Editing a nanobody against Bartonella Cu-Zn superoxide dismutase

The target is Bartonella superoxide dismutase [Cu-Zn]: MKRCMSVLALSLPLTAFALSPAAFAASGEKTSSQSPQSLSVEIYRATENGLGHQMGNVTITESPYGLVFTPDLKELKPGLYGFHVHTNPDCGLISRNGKFEIAGRAGGHLDPKETNQHSTPWDDNGHLGDLPPLYVDENGNATLPVLAPKLKKLSDVRGHSLMVHAGHDNYSDHPEPFGGGGARFGCGVIR

The starting nanobody, numbered sequentially along its chain, is: EVQLAESGGGLVEPGGSLRLSCAASGRISDINQLGWGRQAPGKQRELVATINSEGIANYVDSVKGRFTISRDNAKNTVYLQMNSLKPEDTAVYYCNAFRLAFGTLEPVSWGQGTQVTVSS

Predicted starting complex, target first:
Amino acid sequence: MKRCMSVLALSLPLTAFALSPAAFAASGEKTSSQSPQSLSVEIYRATENGLGHQMGNVTITESPYGLVFTPDLKELKPGLYGFHVHTNPDCGLISRNGKFEIAGRAGGHLDPKETNQHSTPWDDNGHLGDLPPLYVDENGNATLPVLAPKLKKLSDVRGHSLMVHAGHDNYSDHPEPFGGGGARFGCGVIR
Amino acid sequence: EVQLAESGGGLVEPGGSLRLSCAASGRISDINQLGWGRQAPGKQRELVATINSEGIANYVDSVKGRFTISRDNAKNTVYLQMNSLKPEDTAVYYCNAFRLAFGTLEPVSWGQGTQVTVSS
């Protein structure tokens, strides 16, 4: 007759599995779109007191046709606003000729070739930083993307600043310099 | 029209401190900011600092961290606390009134000045 001896000396090599697969599965963050193919630039109101409140963001992405700047800015008056990459990653005031200039530490439009000319975004003889103007709709929102065909990679704009001007941009230094954009209204550092 | 009267200048050794005062009177409500400028011998007048009625200040780089501007609205008085003074800070210091025009703070009124001398 049998004595069934369950020799279940299965002491448990399996408990060593304590490495929860969930701990590794928690790293499924790789699907996030933190792709190096985009930059988000926070745009702040440029004031006589330095940067004020945040106006929103501009997202910069690469495309086969150049960099695309997609604004998400709010509470602006309807119209066209001059929009440029400026040389320095600093939106502070600068002292010049006995005056403080709002967002003056940003410097001029990005112009590494020293063309010294404001022009269309597709003219190689104009500032590299000259962009199409931003459109602000009747609800005070800027959401329409613009394309800058002379800027090819995000690295072309990283370490500079992004400027929204109070006036428009006619792509010319006439009748007023720099397209007639005038005063610096919004500024953000491109990190 | 704004009248500005500076005081508190003097002679100080390098590393020392000095506090300037500026009494403002007249049509102060027409002014965006008050502040200080200076003119060293043989140099152009330069801005030093500004302050608005809410106490928000701007400084030029050469004085940042060493100078502090403050304002007493009840007395219409602006102060410049100058610490860690250097021979390069030797100048006539002017109190200024500033107006915002076309994206710049422009000085539109200033006082007679007070001499600050930092002797080596």

All structures and binding outcomes here are computed, and none is measured by experiment.

1. The edit P107→R replaces a CDR3 proline that only grazes the target's G98. Predicted affinity decreases, so the starting design remains the incumbent, the best design so far. The mutant cannot be placed reliably on the target. Proline restricts the backbone, and losing that restraint may matter more than its faint contact.

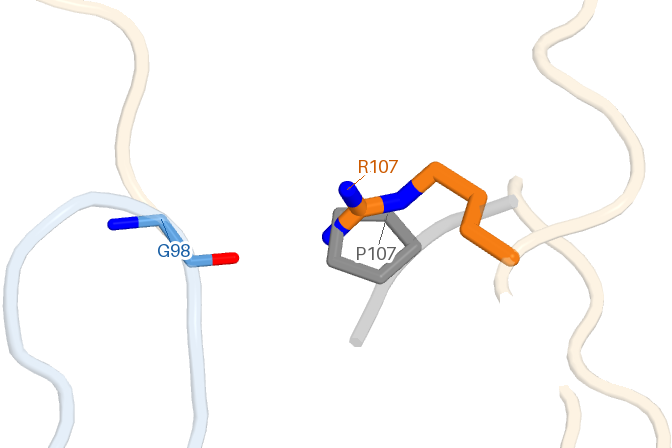
P107→R overlaid on the incumbent's pose near target G98, with the old side chain gray, the new one orange and target residues blue. Only one of the repeated predictions is pictured each time, with dashes for its possible hydrogen bonds; a bond that most other predictions lack is treated as absent in the text.

2. L105→Q alters a CDR3 leucine that lies against the target's E48 and F100 and makes a backbone-to-backbone hydrogen bond with the latter. This mutant is a poorer predicted binder, and its binding geometry is uncertain. Glutamine keeps the same backbone groups, so the likely problem is a polar amide replacing hydrocarbon beside an aromatic ring.

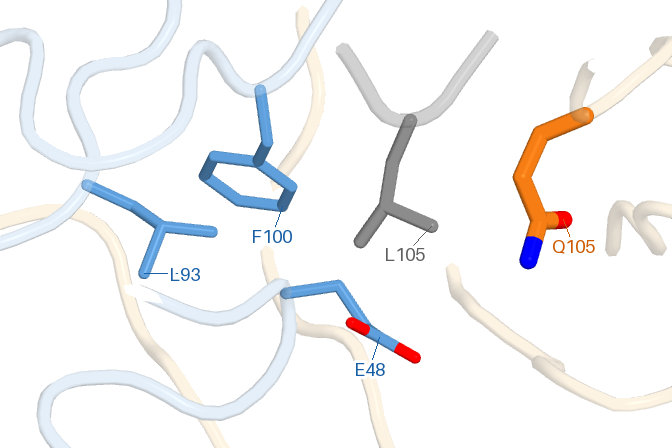
L105→Q overlaid on the incumbent's pose, with target E48, L93 and F100.

3. L105→Y puts an aromatic ring in place of the same leucine, next to target E48 and F100. Predicted affinity decreases, and no dependable pose emerges. Taken with the glutamine result, this suggests a site that suits leucine's compact, nonpolar shape and tolerates added polarity or bulk badly.

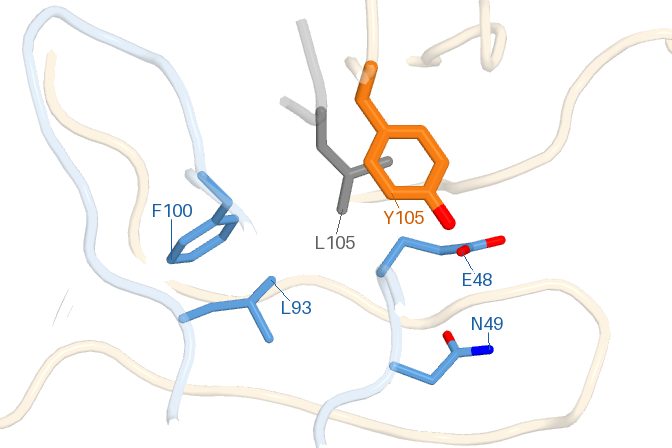
L105→Y overlaid on the incumbent's pose, with target E48, N49, L93 and F100.

4. P107→L exchanges the proline at the edge of target G98 for an uncharged, hydrophobic residue. The result is a poorer predicted binder with no trustworthy placement. Since arginine and leucine both do worse, charge is an unlikely common cause. Proline's hold on the shape of CDR3 would account for both.

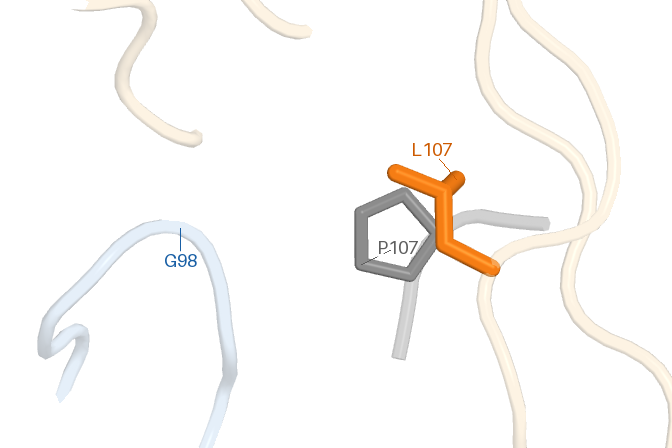
P107→L overlaid on the incumbent's pose, near target G98.

5. In CDR1, N32→K replaces an asparagine that just brushes the target's E48. Predicted affinity decreases. A lysine could in principle pair with that glutamate, but the modelled complex is too uncertain to show any such pairing. The original light contact does not explain the loss.

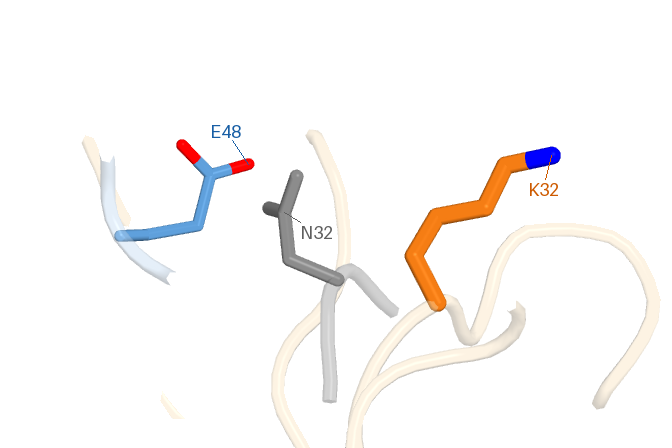
N32→K overlaid on the incumbent's pose, near target E48.

6. L100→K changes a CDR3 leucine that rests against target E48. The mutant is a poorer predicted binder, and its orientation is unresolved. Glutamate has a nonpolar stem as well as a charged tip, and leucine may cover that stem better than a flexible lysine, whose charge is costly to shield from water.

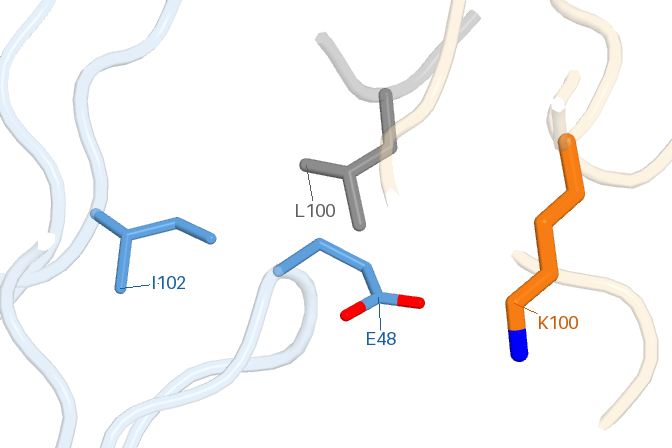
L100→K overlaid on the incumbent's pose, with target E48 and I102.

7. N52→K replaces a CDR2 asparagine that hydrogen-bonds to the target's N49. Predicted affinity decreases, with no reliable arrangement of the two proteins. Asparagine is short and can both donate and accept hydrogen bonds. The longer lysine only donates, and probably cannot reproduce the pairing.

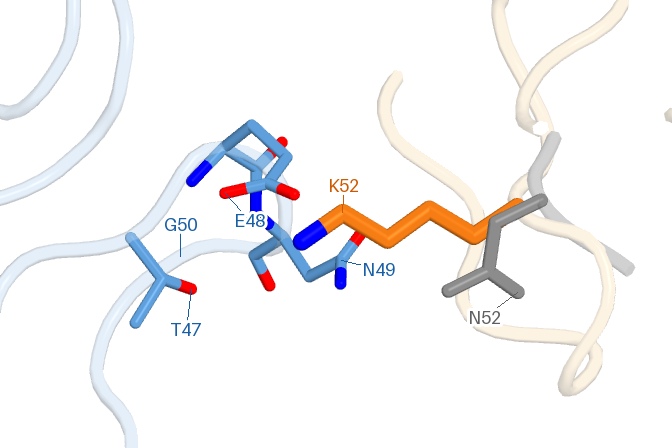
N52→K overlaid on the incumbent's pose, with target T47, E48, N49 and G50.

8. G103→D adds a side chain to a CDR3 glycine whose backbone hydrogen-bonds to that of target I102. This gives a poorer predicted binder whose pose is in doubt. Glycine allows close approach and unusual backbone angles, either of which aspartate might hinder. The starting design is still the incumbent.

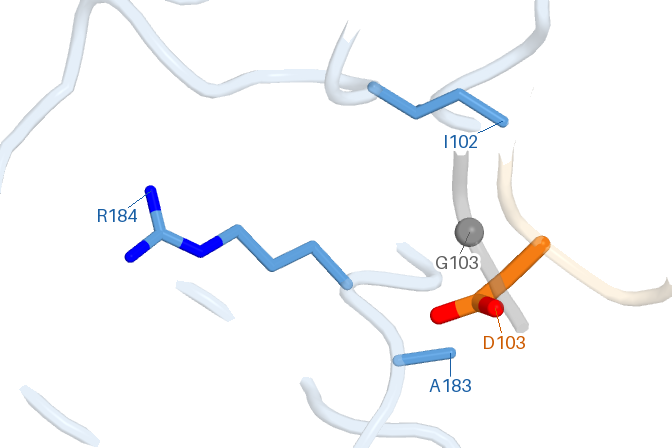
Close-up of G103→D, with target I102, A183 and R184.

9. T104→Y enlarges a CDR3 threonine that sits against K99 and E101 on a target strand. Predicted affinity increases, and this mutant becomes the incumbent. Tyrosine keeps the same partners, while the binder's F102 now reaches target A183. The broad ring plausibly covers the stems of the lysine and glutamate more fully, with a hydroxyl that suits their polar surroundings.

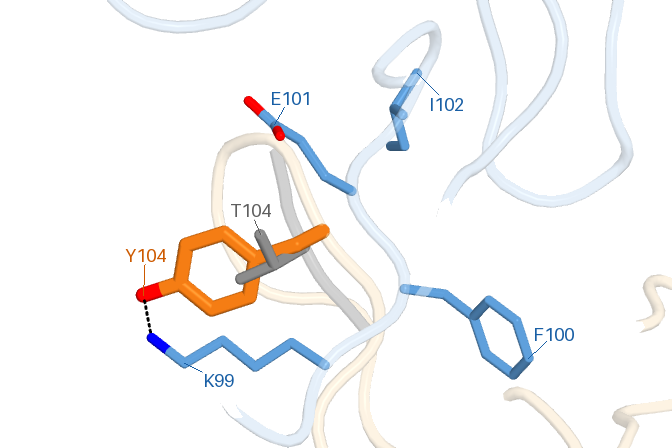
Close-up of T104→Y, with target K99, F100, E101 and I102.

10. T50→M lengthens a CDR2 residue in contact with target F100. The mutant is a better predicted binder, so M50 is carried forward alongside Y104. Methionine still meets that ring, and the binder's N58 joins it there, giving up a hydrogen bond to the target's E48 backbone. Binder V60 moves from target F100 to S95, and binder K64 comes near the like-charged target R105. A flexible, nonpolar side chain probably fits the ring well enough to outweigh the costs.

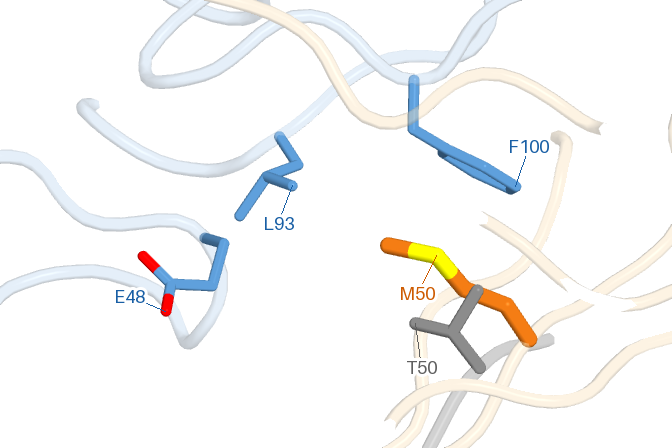
Close-up of T50→M, with target E48, L93 and F100.

11. F98→A removes a CDR3 aromatic ring that, in the incumbent, leans on target F100. Predicted affinity decreases. Alanine makes no consistent contact with the target. Binder N58 also leaves target F100, while binder V60 returns to it from S95. The deletion likely opens a gap in the hydrophobic cluster that this rearrangement cannot fill.

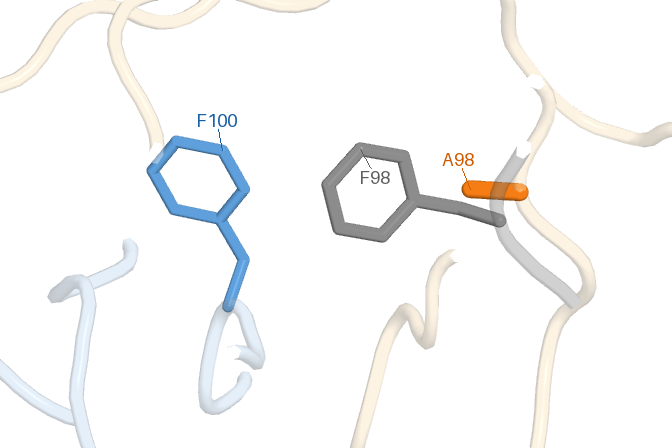
Close-up of F98→A, with target F100.

12. Q33→K changes a CDR1 glutamine that hydrogen-bonds to the target's N49 and to the backbone of E48. The mutant is a much poorer predicted binder. Lysine keeps these bonds and also lies along E48, but the whole pose shifts. Target R105 loses its salt bridge to binder D61 and its backbone hydrogen bond with binder Y59, and binder V60 leaves target S95. Accommodating the longer, charged side chain apparently costs contacts elsewhere in the interface.

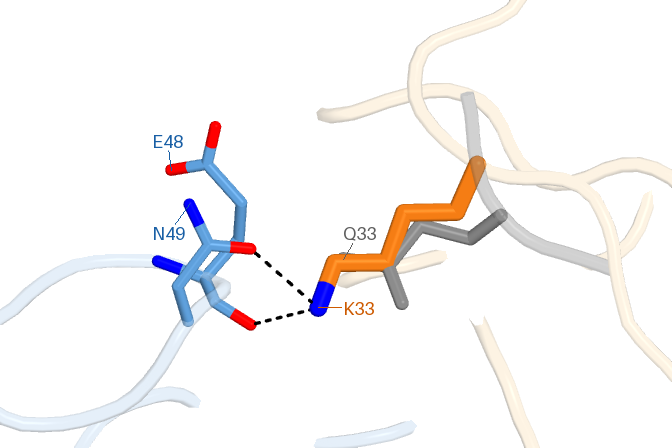
Close-up of Q33→K, with target E48 and N49.

13. F98→Y adds a hydroxyl to the binder ring that meets target F100. Predicted affinity decreases sharply. The ring contact survives, binder N32 now touches and hydrogen-bonds to target E48, and binder P107 settles against target G98. However, binder Q33 loses its bond to the E48 backbone, and framework residue L47 separates from target G98 and K99. The hydroxyl may be hard to fit into this nonpolar cluster without disturbing the seating of the nanobody.

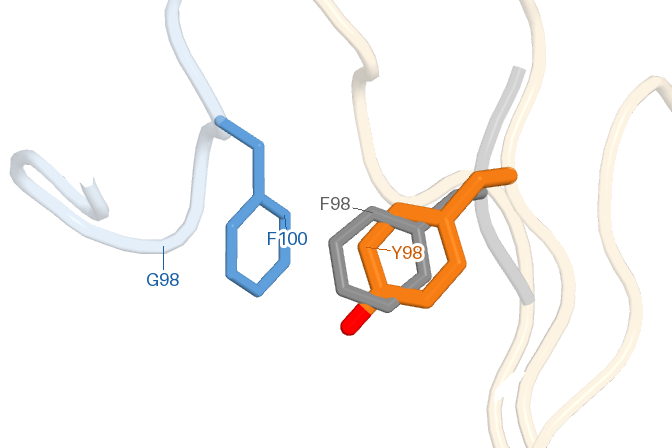
Close-up of F98→Y, with target G98 and F100.

14. F102→L trims a CDR3 phenylalanine that touches A183 in a target loop. This mutant is a better predicted binder and takes over as the incumbent, retaining M50 and Y104. Leucine preserves the A183 contact, while binder N58 drops away from target F100. The smaller side chain may sit more comfortably against alanine, although the contacts alone do not explain the gain.

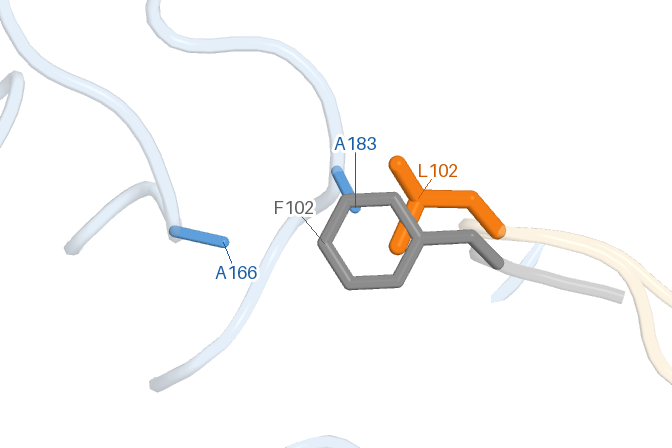
Close-up of F102→L, with target A166 and A183.

15. F98→T puts a small, polar residue in place of the binder ring beside target F100. Predicted affinity decreases by a large margin, and the incumbent stands. Threonine has no lasting target contact. Binder N58 now touches target N49 and hydrogen-bonds to its backbone, and binder P107 meets target G98, but binder L47 loses both G98 and K99. The alanine, tyrosine and threonine results together suggest that this position needs both bulk and a fully nonpolar side chain.

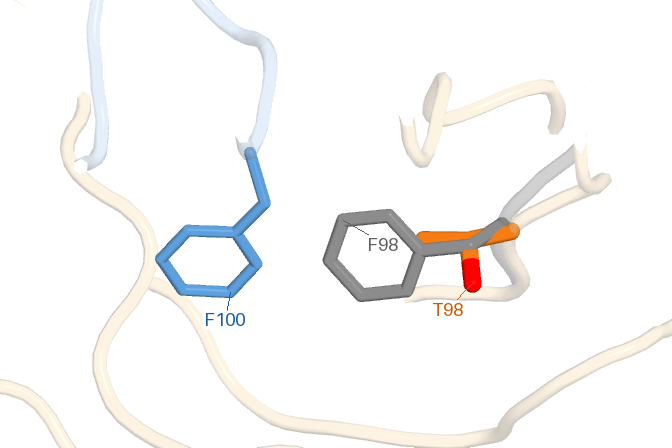
Close-up of F98→T, with target F100.

The best design overall carries T50→M/F102→L/T104→Y. It is a far better predicted binder than the start, and its interface is modelled with confidence.

Its sequence is: EVQLAESGGGLVEPGGSLRLSCAASGRISDINQLGWGRQAPGKQRELVAMINSEGIANYVDSVKGRFTISRDNAKNTVYLQMNSLKPEDTAVYYCNAFRLALGYLEPVSWGQGTQVTVSS

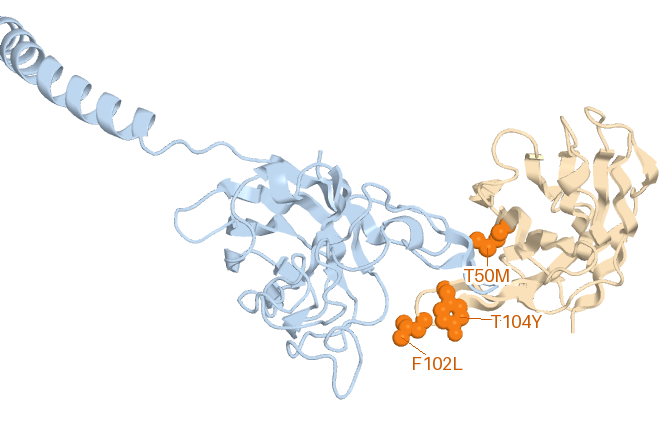
The final complex, with the target pale blue, the binder pale orange and the side chains that differ from the start as orange spheres.

The predictions favor a nonpolar enclosure for the target's F100, built from binder L47, M50, V60, F98 and L105. Within it, methionine is preferred to threonine at 50, and phenylalanine at 98 and leucine at 105 outperform every replacement tried.

In CDR3, the models favor keeping the backbone hydrogen bonds from binder G103 to target I102 and from binder L105 to target F100, along with the proline at 107. They prefer tyrosine at 104, across target K99 and E101, and leucine at 102, against target A183.

At the target's E48–N49 loop, the preferred partners are neutral: binder Q33 and N52 hydrogen-bond to N49, I56 rests against it, and L100 covers E48. The favored salt bridge lies elsewhere, between binder D61 and target R105.

The predictions argue against lysine at binder positions 32, 33, 52 and 100, despite the nearby glutamate. They also disfavor aspartate at 103, replacing P107, and shrinking or adding polarity to the side chains at 98 and 105 that enclose the target's F100.